The target was a Fis family transcriptional regulator from Pseudoalteromonas.

Target sequence: MRKTDKKKDNTLRKALTRFCNEHCEPLSGFEWLTHVIDWQRADNIKVIVVFTTDEQLRSFLGSQMRPQLEAQLMAVLKAEDLAMHNPKKQIVYDTEQQCKVGHNGNWARRLSHL

Starting nanobody (VHH), numbered sequentially along the chain: EVQLLESGGGEVQPGGSLRLSCAASGFTFSRSRMSWYRQAPGKQREWVSTIRRSGRTEYAESVKGRFTISRDNAKNTLYLQMSSLRAEDTAVYYCAKHPLYPDADNLDPDSWGQGTLVTVKP

Folding the sequences together gives this model.
């Protein structure tokens, strides 16, 4: 990682920390959030939003909270010069339940397929 | 400032029981995933049990059926009830907090207590 990419990543992390605390933490079933980015292709940023169970995720996906969360996330990323052009593929929803079934709880292995 | 303070360790005979407590402050405890870890002399720190925001629990195979993790969100306290203790359970036990926004390549806890020693006598 280049020194200038490290500064950009630190700024992004501060913004996503605030987003997570303000918009994700109140969500029923939310566990954690992370991002994956190649700074040579920063427009390919992915944000992975992890819920505990499939049922909790389905409830969120069918609610008005989904478009509200996605709009806030896209605004945060646009302010960081990382506008999402394909949010359907760049916002990835997942569950601890699916990771346990599919990858025996190994998130490093599961996230490597992105 | 996140603070995690363990207590309840001590000496116990094989087959005995202990209850560990972890007093938490400086974060929204009820919305945090919490874990117990332990470190035996000369060994690496190992995961013991996790309790999620939802109350779901998971256990390492070595303690399943003998240990119970629980939380009291009103008291901001994490517990580990240990029973049928064995010599191999001798370790320093650590309370740990998981971040809501970890690095993709590092999902380890971001805050740790000082630990409490559990000794199971031969």
């Amino acid at each position: 990682m280049r020194k200038t990419d490290k500064k950009k990543d630190n700024t992004l992390r501060k913004a996503l920390t605030r987003f997570c605390n303000e918009h994700c933490e109140p969500l029923s079933g939310f566990e954690w959030l992370t991002h994956v980015i190649d700074w040579q292709r920063a427009d390919n940023i992915k944000v992975i939003v992890v819920f505990t169970t499939d049922e909790q995720l389905r409830s969120f996906l069918g609610s008005q909270m989904r478009p509200q969360l996605e709009a806030q996330l896209m605004a945060v990323l646009k302010a960081e010069d990382l506008a999402m052009h394909n949010p359907k593929k760049q916002i990835v929803y997942d569950t601890e339940q699916q990771c346990k079934v599919g990858h025996n709880g190994n998130w490093a292995r599961r996230l490597s397929h992105l | 400032e996140v603070q995690l303070l363990e207590s309840g360790g001590g000496e116990v005979q094989p087959g005995g029981s202990l209850r560990l407590s972890c007093a938490a402050s400086g974060f929204t405890f009820s919305r945090s995933r919490m874990s117990w870890y332990r470190q035996a002399p000369g060994k690496q720190r190992e995961w013991v049990s996790t309790i999620r925001r939802s109350g779901r629990t998971e256990y390492a195979e070595s303690v399943k059926g003998r240990f119970t993790i629980s939380r009291d969100n009103a008291k901001n306290t994490l517990y580990l009830q240990m029973s049928s203790l064995r010599a191999e359970d001798t370790a320093v036990y650590y309370c740990a907090k998981h971040p809501l926004y970890p690095d993709a390549d590092n999902l380890d806890p971001d805050s740790w207590g000082q630990g409490t020693l559990v000794t199971v006598k031969p």

Every structure and change in binding described here was predicted by computation, and none was measured.

Scored binder mutation H98F. Predicted verdict: neutral. This CDR3 position had no lasting contact with the target as either histidine or phenylalanine, which probably explained its tolerance. Elsewhere, binder R53 came away from target F30 and binder R56 from target T53, at no evident cost. The starting sequence remained the working design.

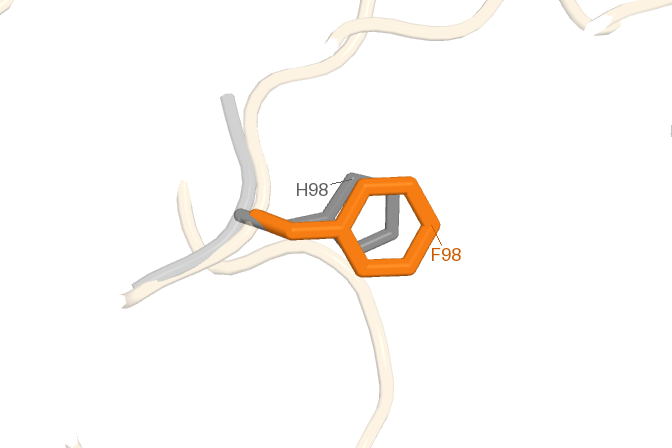
H98F, with the old side chain in gray and the new one in orange; target residues are blue in the close-ups, but none lay near enough to be drawn here. Only one of the repeated predictions is pictured each time, with dashes for its possible hydrogen bonds; only those that persist from model to model count as bonds in the text.

For R33F, predicted binding to the target was far lower. Binder R33, in CDR1, had formed a salt bridge with target E96, which a neutral aromatic ring could not replace. The mutant could not be placed reliably on the target, so the lost charge pair was only a likely cause. R33 was kept.

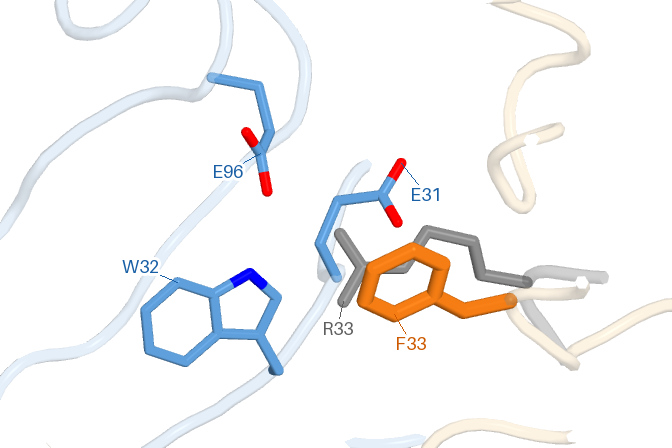
R33F with target E31, W32 and E96.

In this binder, R56I+D103P boosted predicted binding. In CDR2, R56 had rested against target T53, whereas I56 only grazed target T52 and T53. In CDR3, D103 had formed a salt bridge with target R13, whereas P103 made only faint contact with target R13 and T34. These sparser contacts did not explain the gain. Proline may have stiffened the loop in a useful shape, but neither mutation was tried alone. Both entered the working design.

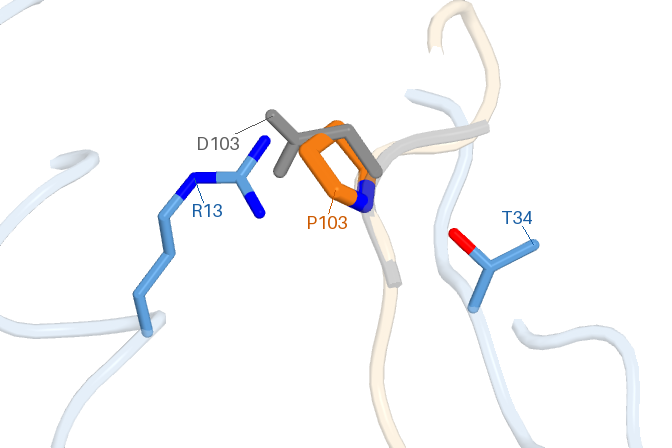
D103P with target R13 and T34.

R33K+L107I in the binder was expected to lower affinity for the target. K33 hardly reached target E31 and E96, and the salt bridge to E96 was gone. In CDR3, I107 lay against target W32 and W107 as leucine had. The contacts pointed to lysine's shorter reach as the problem, although a poorer fit of the branched isoleucine could not be excluded. Neither mutation was kept.

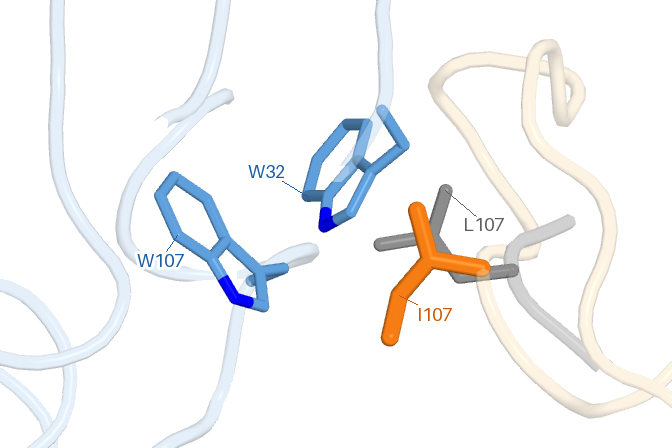
Binder L107I with target W32 and W107.

Should the binder carry S54K, the prediction was that its affinity would fall. S54, in CDR2, had just brushed target T52, and K54 brushed target S28 instead, with no acidic partner for its charge. Binder R33 even gained a salt bridge with target E31, so the contacts gave no clear reason for the loss. S54 stayed.

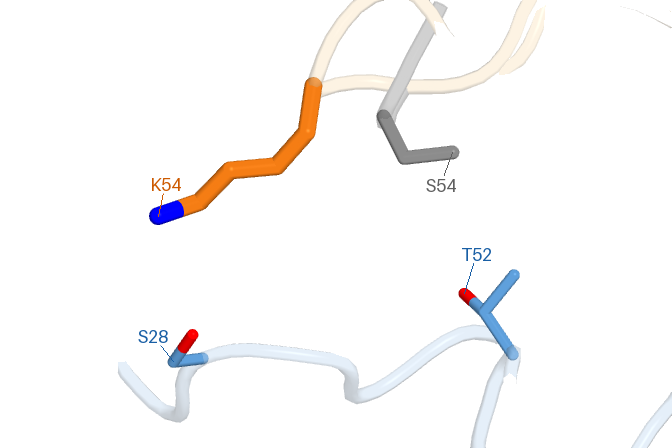
S54K with target S28 and T52.

Scored R31K. Predicted verdict: neutral. In the working design this CDR1 arginine leaned on target E25 without a salt bridge, and lysine, also long and positive, did the same. Binder R33 picked up a salt bridge with target E31, to no net benefit. The working design was unchanged.

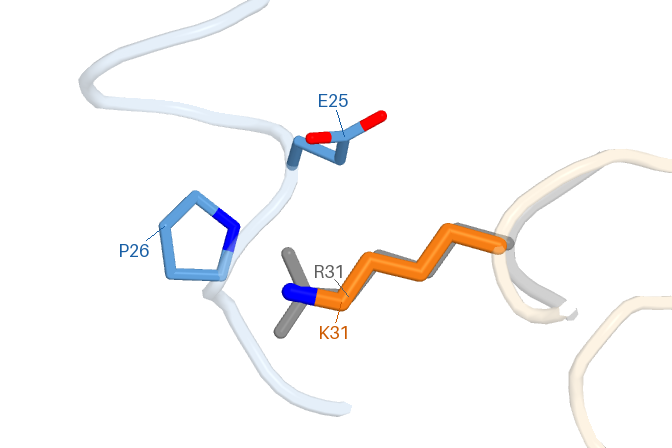
R31K with target E25 and P26.

For R52K, computed binding to the target was higher. R52, in CDR2, had lain against target E31 and E96 and formed salt bridges with them. K52 still touched these glutamates but paired only with E96. New salt bridges appeared around it, from binder R33 to target E31 and from binder R31 and R53 to target E25. The smaller side chain may have let the neighbouring arginines settle better on this acidic patch. R52K joined the working design.

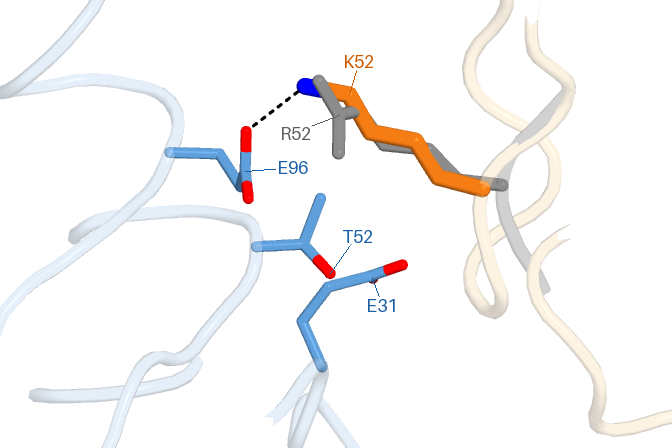
R52K with target E31, T52 and E96.

In this binder, now carrying K52, R31K did not appreciably alter predicted binding. This time R31 had a salt bridge with target E25 to lose. K31 stayed in contact with E25 but did not form the bridge, and binder R53 lost its own bridge to that residue. Charge pairing with target E25 therefore seemed to add little. R31 was retained.

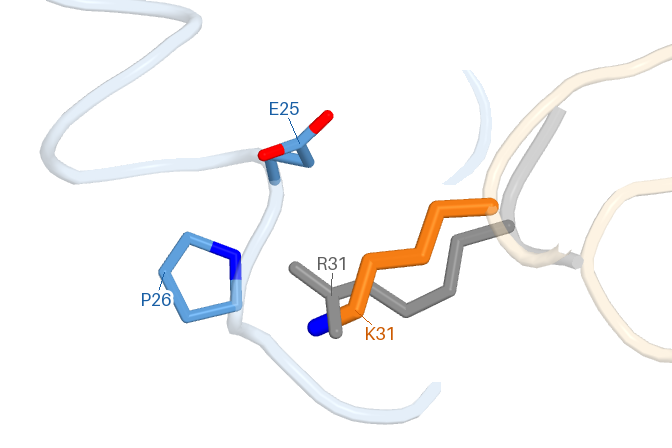
R31K with target E25 and P26.

K52Y in the binder was expected to raise affinity for the target. Tyrosine gave up the salt bridge with target E96, but it lay against target E31 and E96 and extended the contact to target T52. Binder R33 also came to rest on target W32, and binder S54 gained a hydrogen bond to target T52. With R33 already pairing with the glutamates, a broad ring apparently served this site better than another positive charge. K52Y was carried into the working design.

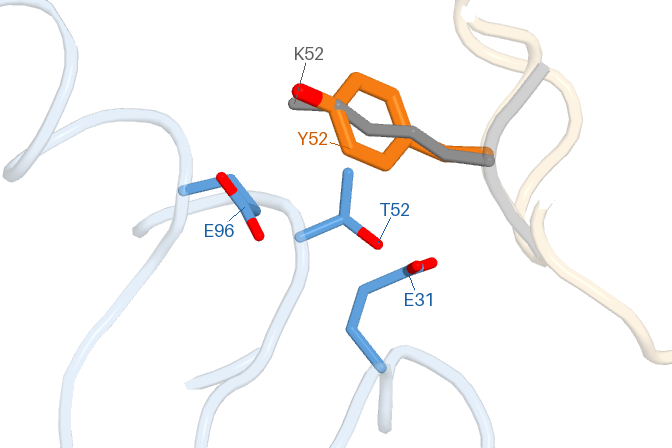
Binder K52Y with target E31, T52 and E96.

Scored P103D+L107D. Predicted verdict: a large loss. D103 restored the salt bridge with target R13, while D107 kept contact with target W107 but lost target W32. Putting a carboxylate where leucine had covered the tryptophans was probably costly, and removing the proline may have loosened CDR3. The two effects could not be separated, but the recovered salt bridge did not rescue the mutant, which was dropped.

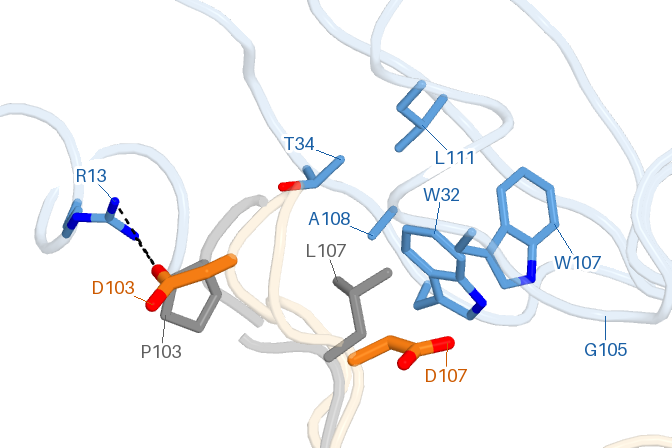
Binder P103D+L107D with target residues including R13, W32, T34 and W107.

For Y101L+A104S, modelled binding to the target was lower. Y101, in CDR3, had nestled between target helix residues R13, L16, T17 and C20 and target strand residues L33 and T34, with a hydrogen bond to target H35. L101 retained target L16, C20 and L33 and made a backbone hydrogen bond to target R13, but lost the remaining contacts. S104 preserved the backbone hydrogen bond that A104 had made to target T34. The missing tyrosine was thus the likelier cause, though this mutant did not isolate it. Neither mutation was adopted.

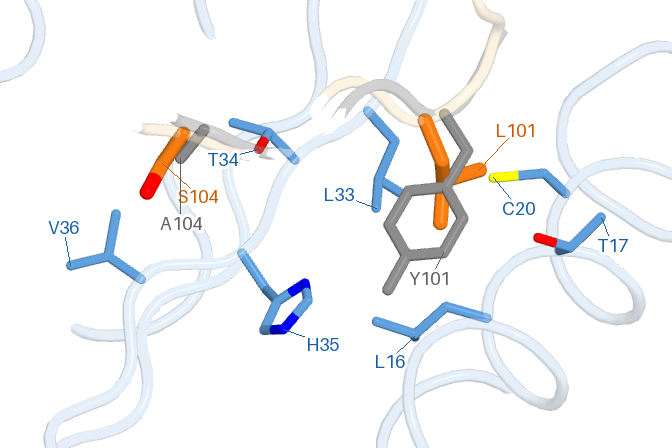
Y101L+A104S with target residues including L16, T17, C20, L33, T34 and H35.

In this binder, R53K reduced predicted binding. R53, in CDR2, had hydrogen-bonded to the backbone of target E25 and F30, lain along target E25 and E31, formed a salt bridge with E25, and bonded to E31 through its own backbone. K53 reached the backbone of target E25, L27 and F30 and rested on F30, but lacked the salt bridge and the E31 contacts. Binder R33 also parted from target W32, and binder S54 from target T52. Positive charge alone seemed insufficient, perhaps because arginine's flat guanidinium group seated the loop better. R53 stayed.

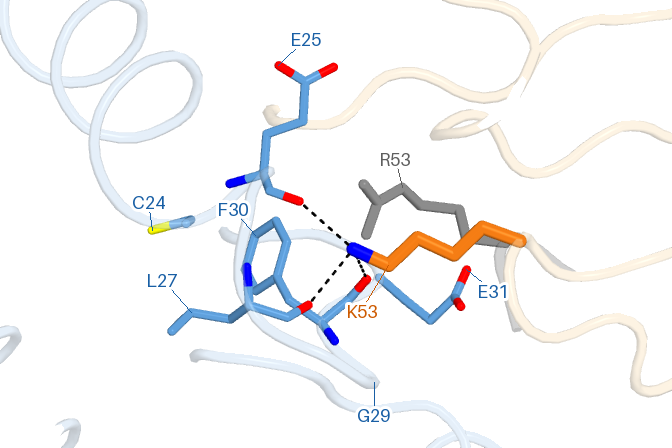
R53K with target residues including E25, L27, F30 and E31.

R33Q+Y52V in the binder was expected to lower affinity for the target sharply. Q33 made neutral hydrogen bonds to target E31 and E96 in place of salt bridges and no longer touched target W32. V52 still met those glutamates but fell short of target T52. Also lost were the salt bridge from binder R53 to target E25, the hydrogen bond from binder S54 to target T52, and the contact of binder L107 with target W32. New contacts from binder R53, I56 and T57 to target F30, Q97 and K100, respectively, did not compensate. The result agreed with the earlier replacements of R33, although either mutation could have contributed. Both were discarded.

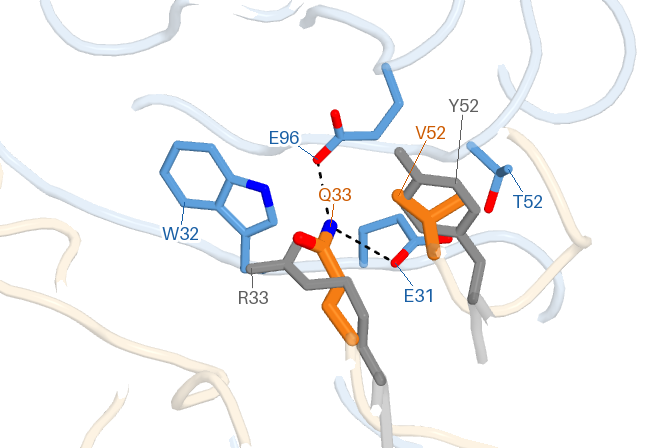
Binder R33Q+Y52V with target E31, W32, T52 and E96.

Should the binder carry Y52F+L100Y, its affinity was predicted to fall. F52 touched target E31, T52 and E96 as tyrosine had. In CDR3, Y100 kept leucine's contact with target E25 and its main-chain hydrogen bond with the backbone of target L33, while binder R53 gained contact with target F30. The contacts did not account for the loss, which could have come from the missing hydroxyl at binder position 52, the added bulk at 100, or both. The working design stood.

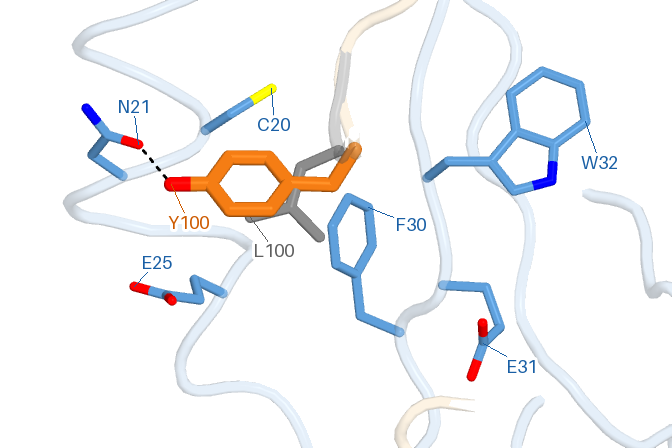
L100Y with target C20, N21, E25, F30, E31 and W32.

Scored Y52S. Predicted verdict: loss. Serine only skimmed target E31 and T52 and did not reach target E96. Binder R31 and R53 lost their salt bridges with target E25, and binder R33 left target W32, although R53 gained contact with target F30. A hydroxyl on a short side chain was no substitute for tyrosine, suggesting that the ring filled this site and supported its neighbours. Y52 was kept.

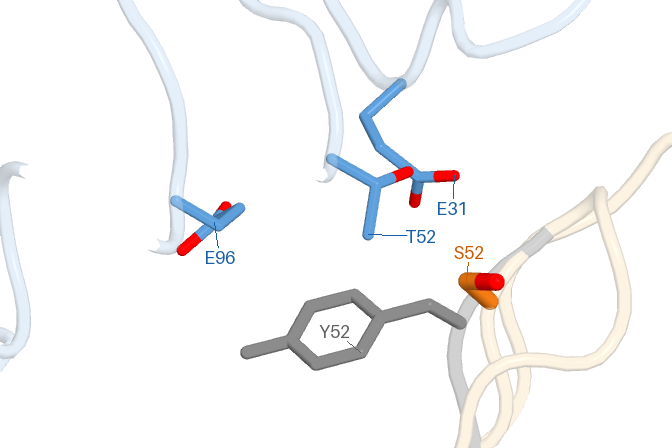
Binder Y52S with target E31, T52 and E96.

For S54A, predicted binding to the target was steady. Alanine gave up the hydrogen bond to target T52 and made only glancing contact with target Q56, so that bond seemed dispensable. Together with S54K, this suggested that small size mattered more here than the hydroxyl. The working design kept S54.

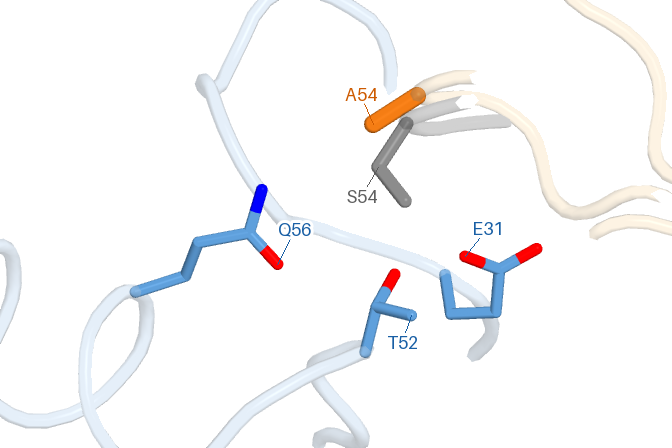
S54A with target E31, T52 and Q56.

In this binder, Y101I greatly reduced predicted binding. Isoleucine still touched target L16, T17, C20 and L33, but lost target R13 and T34 and the hydrogen bond to target H35. The disturbance spread: binder R53 lost its hydrogen bond to the backbone of target E25, binder L100 its contact with E25, and binder S54 its bond to target T52. As with leucine, an aliphatic side chain apparently covered the hydrophobic part of the site without supplying tyrosine's reach or polar tip. The mutation was rejected.

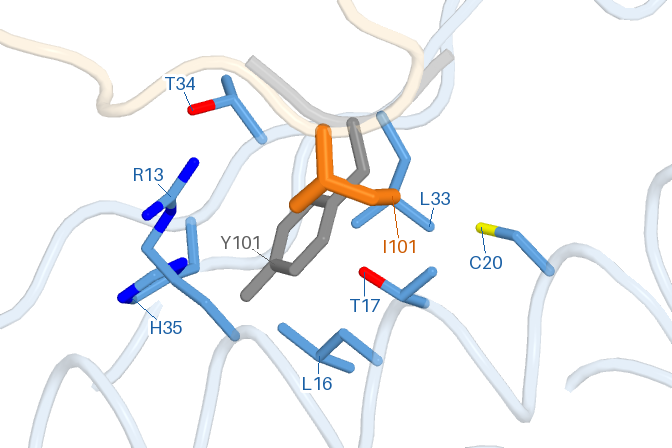
Y101I with target R13, L16, T17, C20, L33, T34 and H35.

The best design of the series carried R52Y+R56I+D103P relative to the start. It was predicted to bind far better than the starting nanobody, and its interface was modelled with confidence.

Final sequence: EVQLLESGGGEVQPGGSLRLSCAASGFTFSRSRMSWYRQAPGKQREWVSTIYRSGITEYAESVKGRFTISRDNAKNTLYLQMSSLRAEDTAVYYCAKHPLYPPADNLDPDSWGQGTLVTVKP

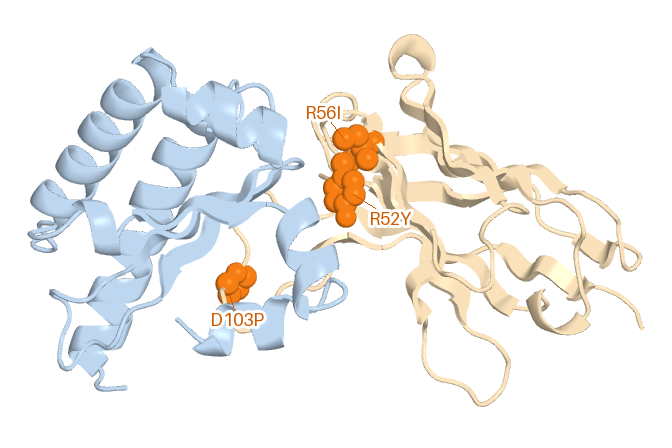
The whole final complex, with the target in pale blue, the binder in pale orange and the side chains that differ from the start as orange spheres.

For this target, the predictions favored a CDR3 with tyrosine at 101, spanning the target's helix and strand and hydrogen-bonding to target H35. Around it, the backbone of binder L100, P102 and A104 bonded to target L33 and T34, and a hydrophobic leucine at binder 107 covered target W32 and W107. At the acidic patch of target E25, E31 and E96, they favored arginine at binder 33 and 53, but tyrosine over either positive residue at 52. Binder I56 and P103 were favored as a pair. Binder E58 also formed a salt bridge with target K100, close to the like charge of binder framework residue K64, though neither binder position was varied.

Binder position 31 accepted lysine as readily as arginine, and 54 accepted alanine as readily as serine. The predictions argued against an aliphatic residue at 101, replacing R33, lysine at 53 or 54, and a small side chain at 52. On the weaker evidence of paired mutations, they also argued against a negative charge at binder 107 and against combining phenylalanine at 52 with tyrosine at 100.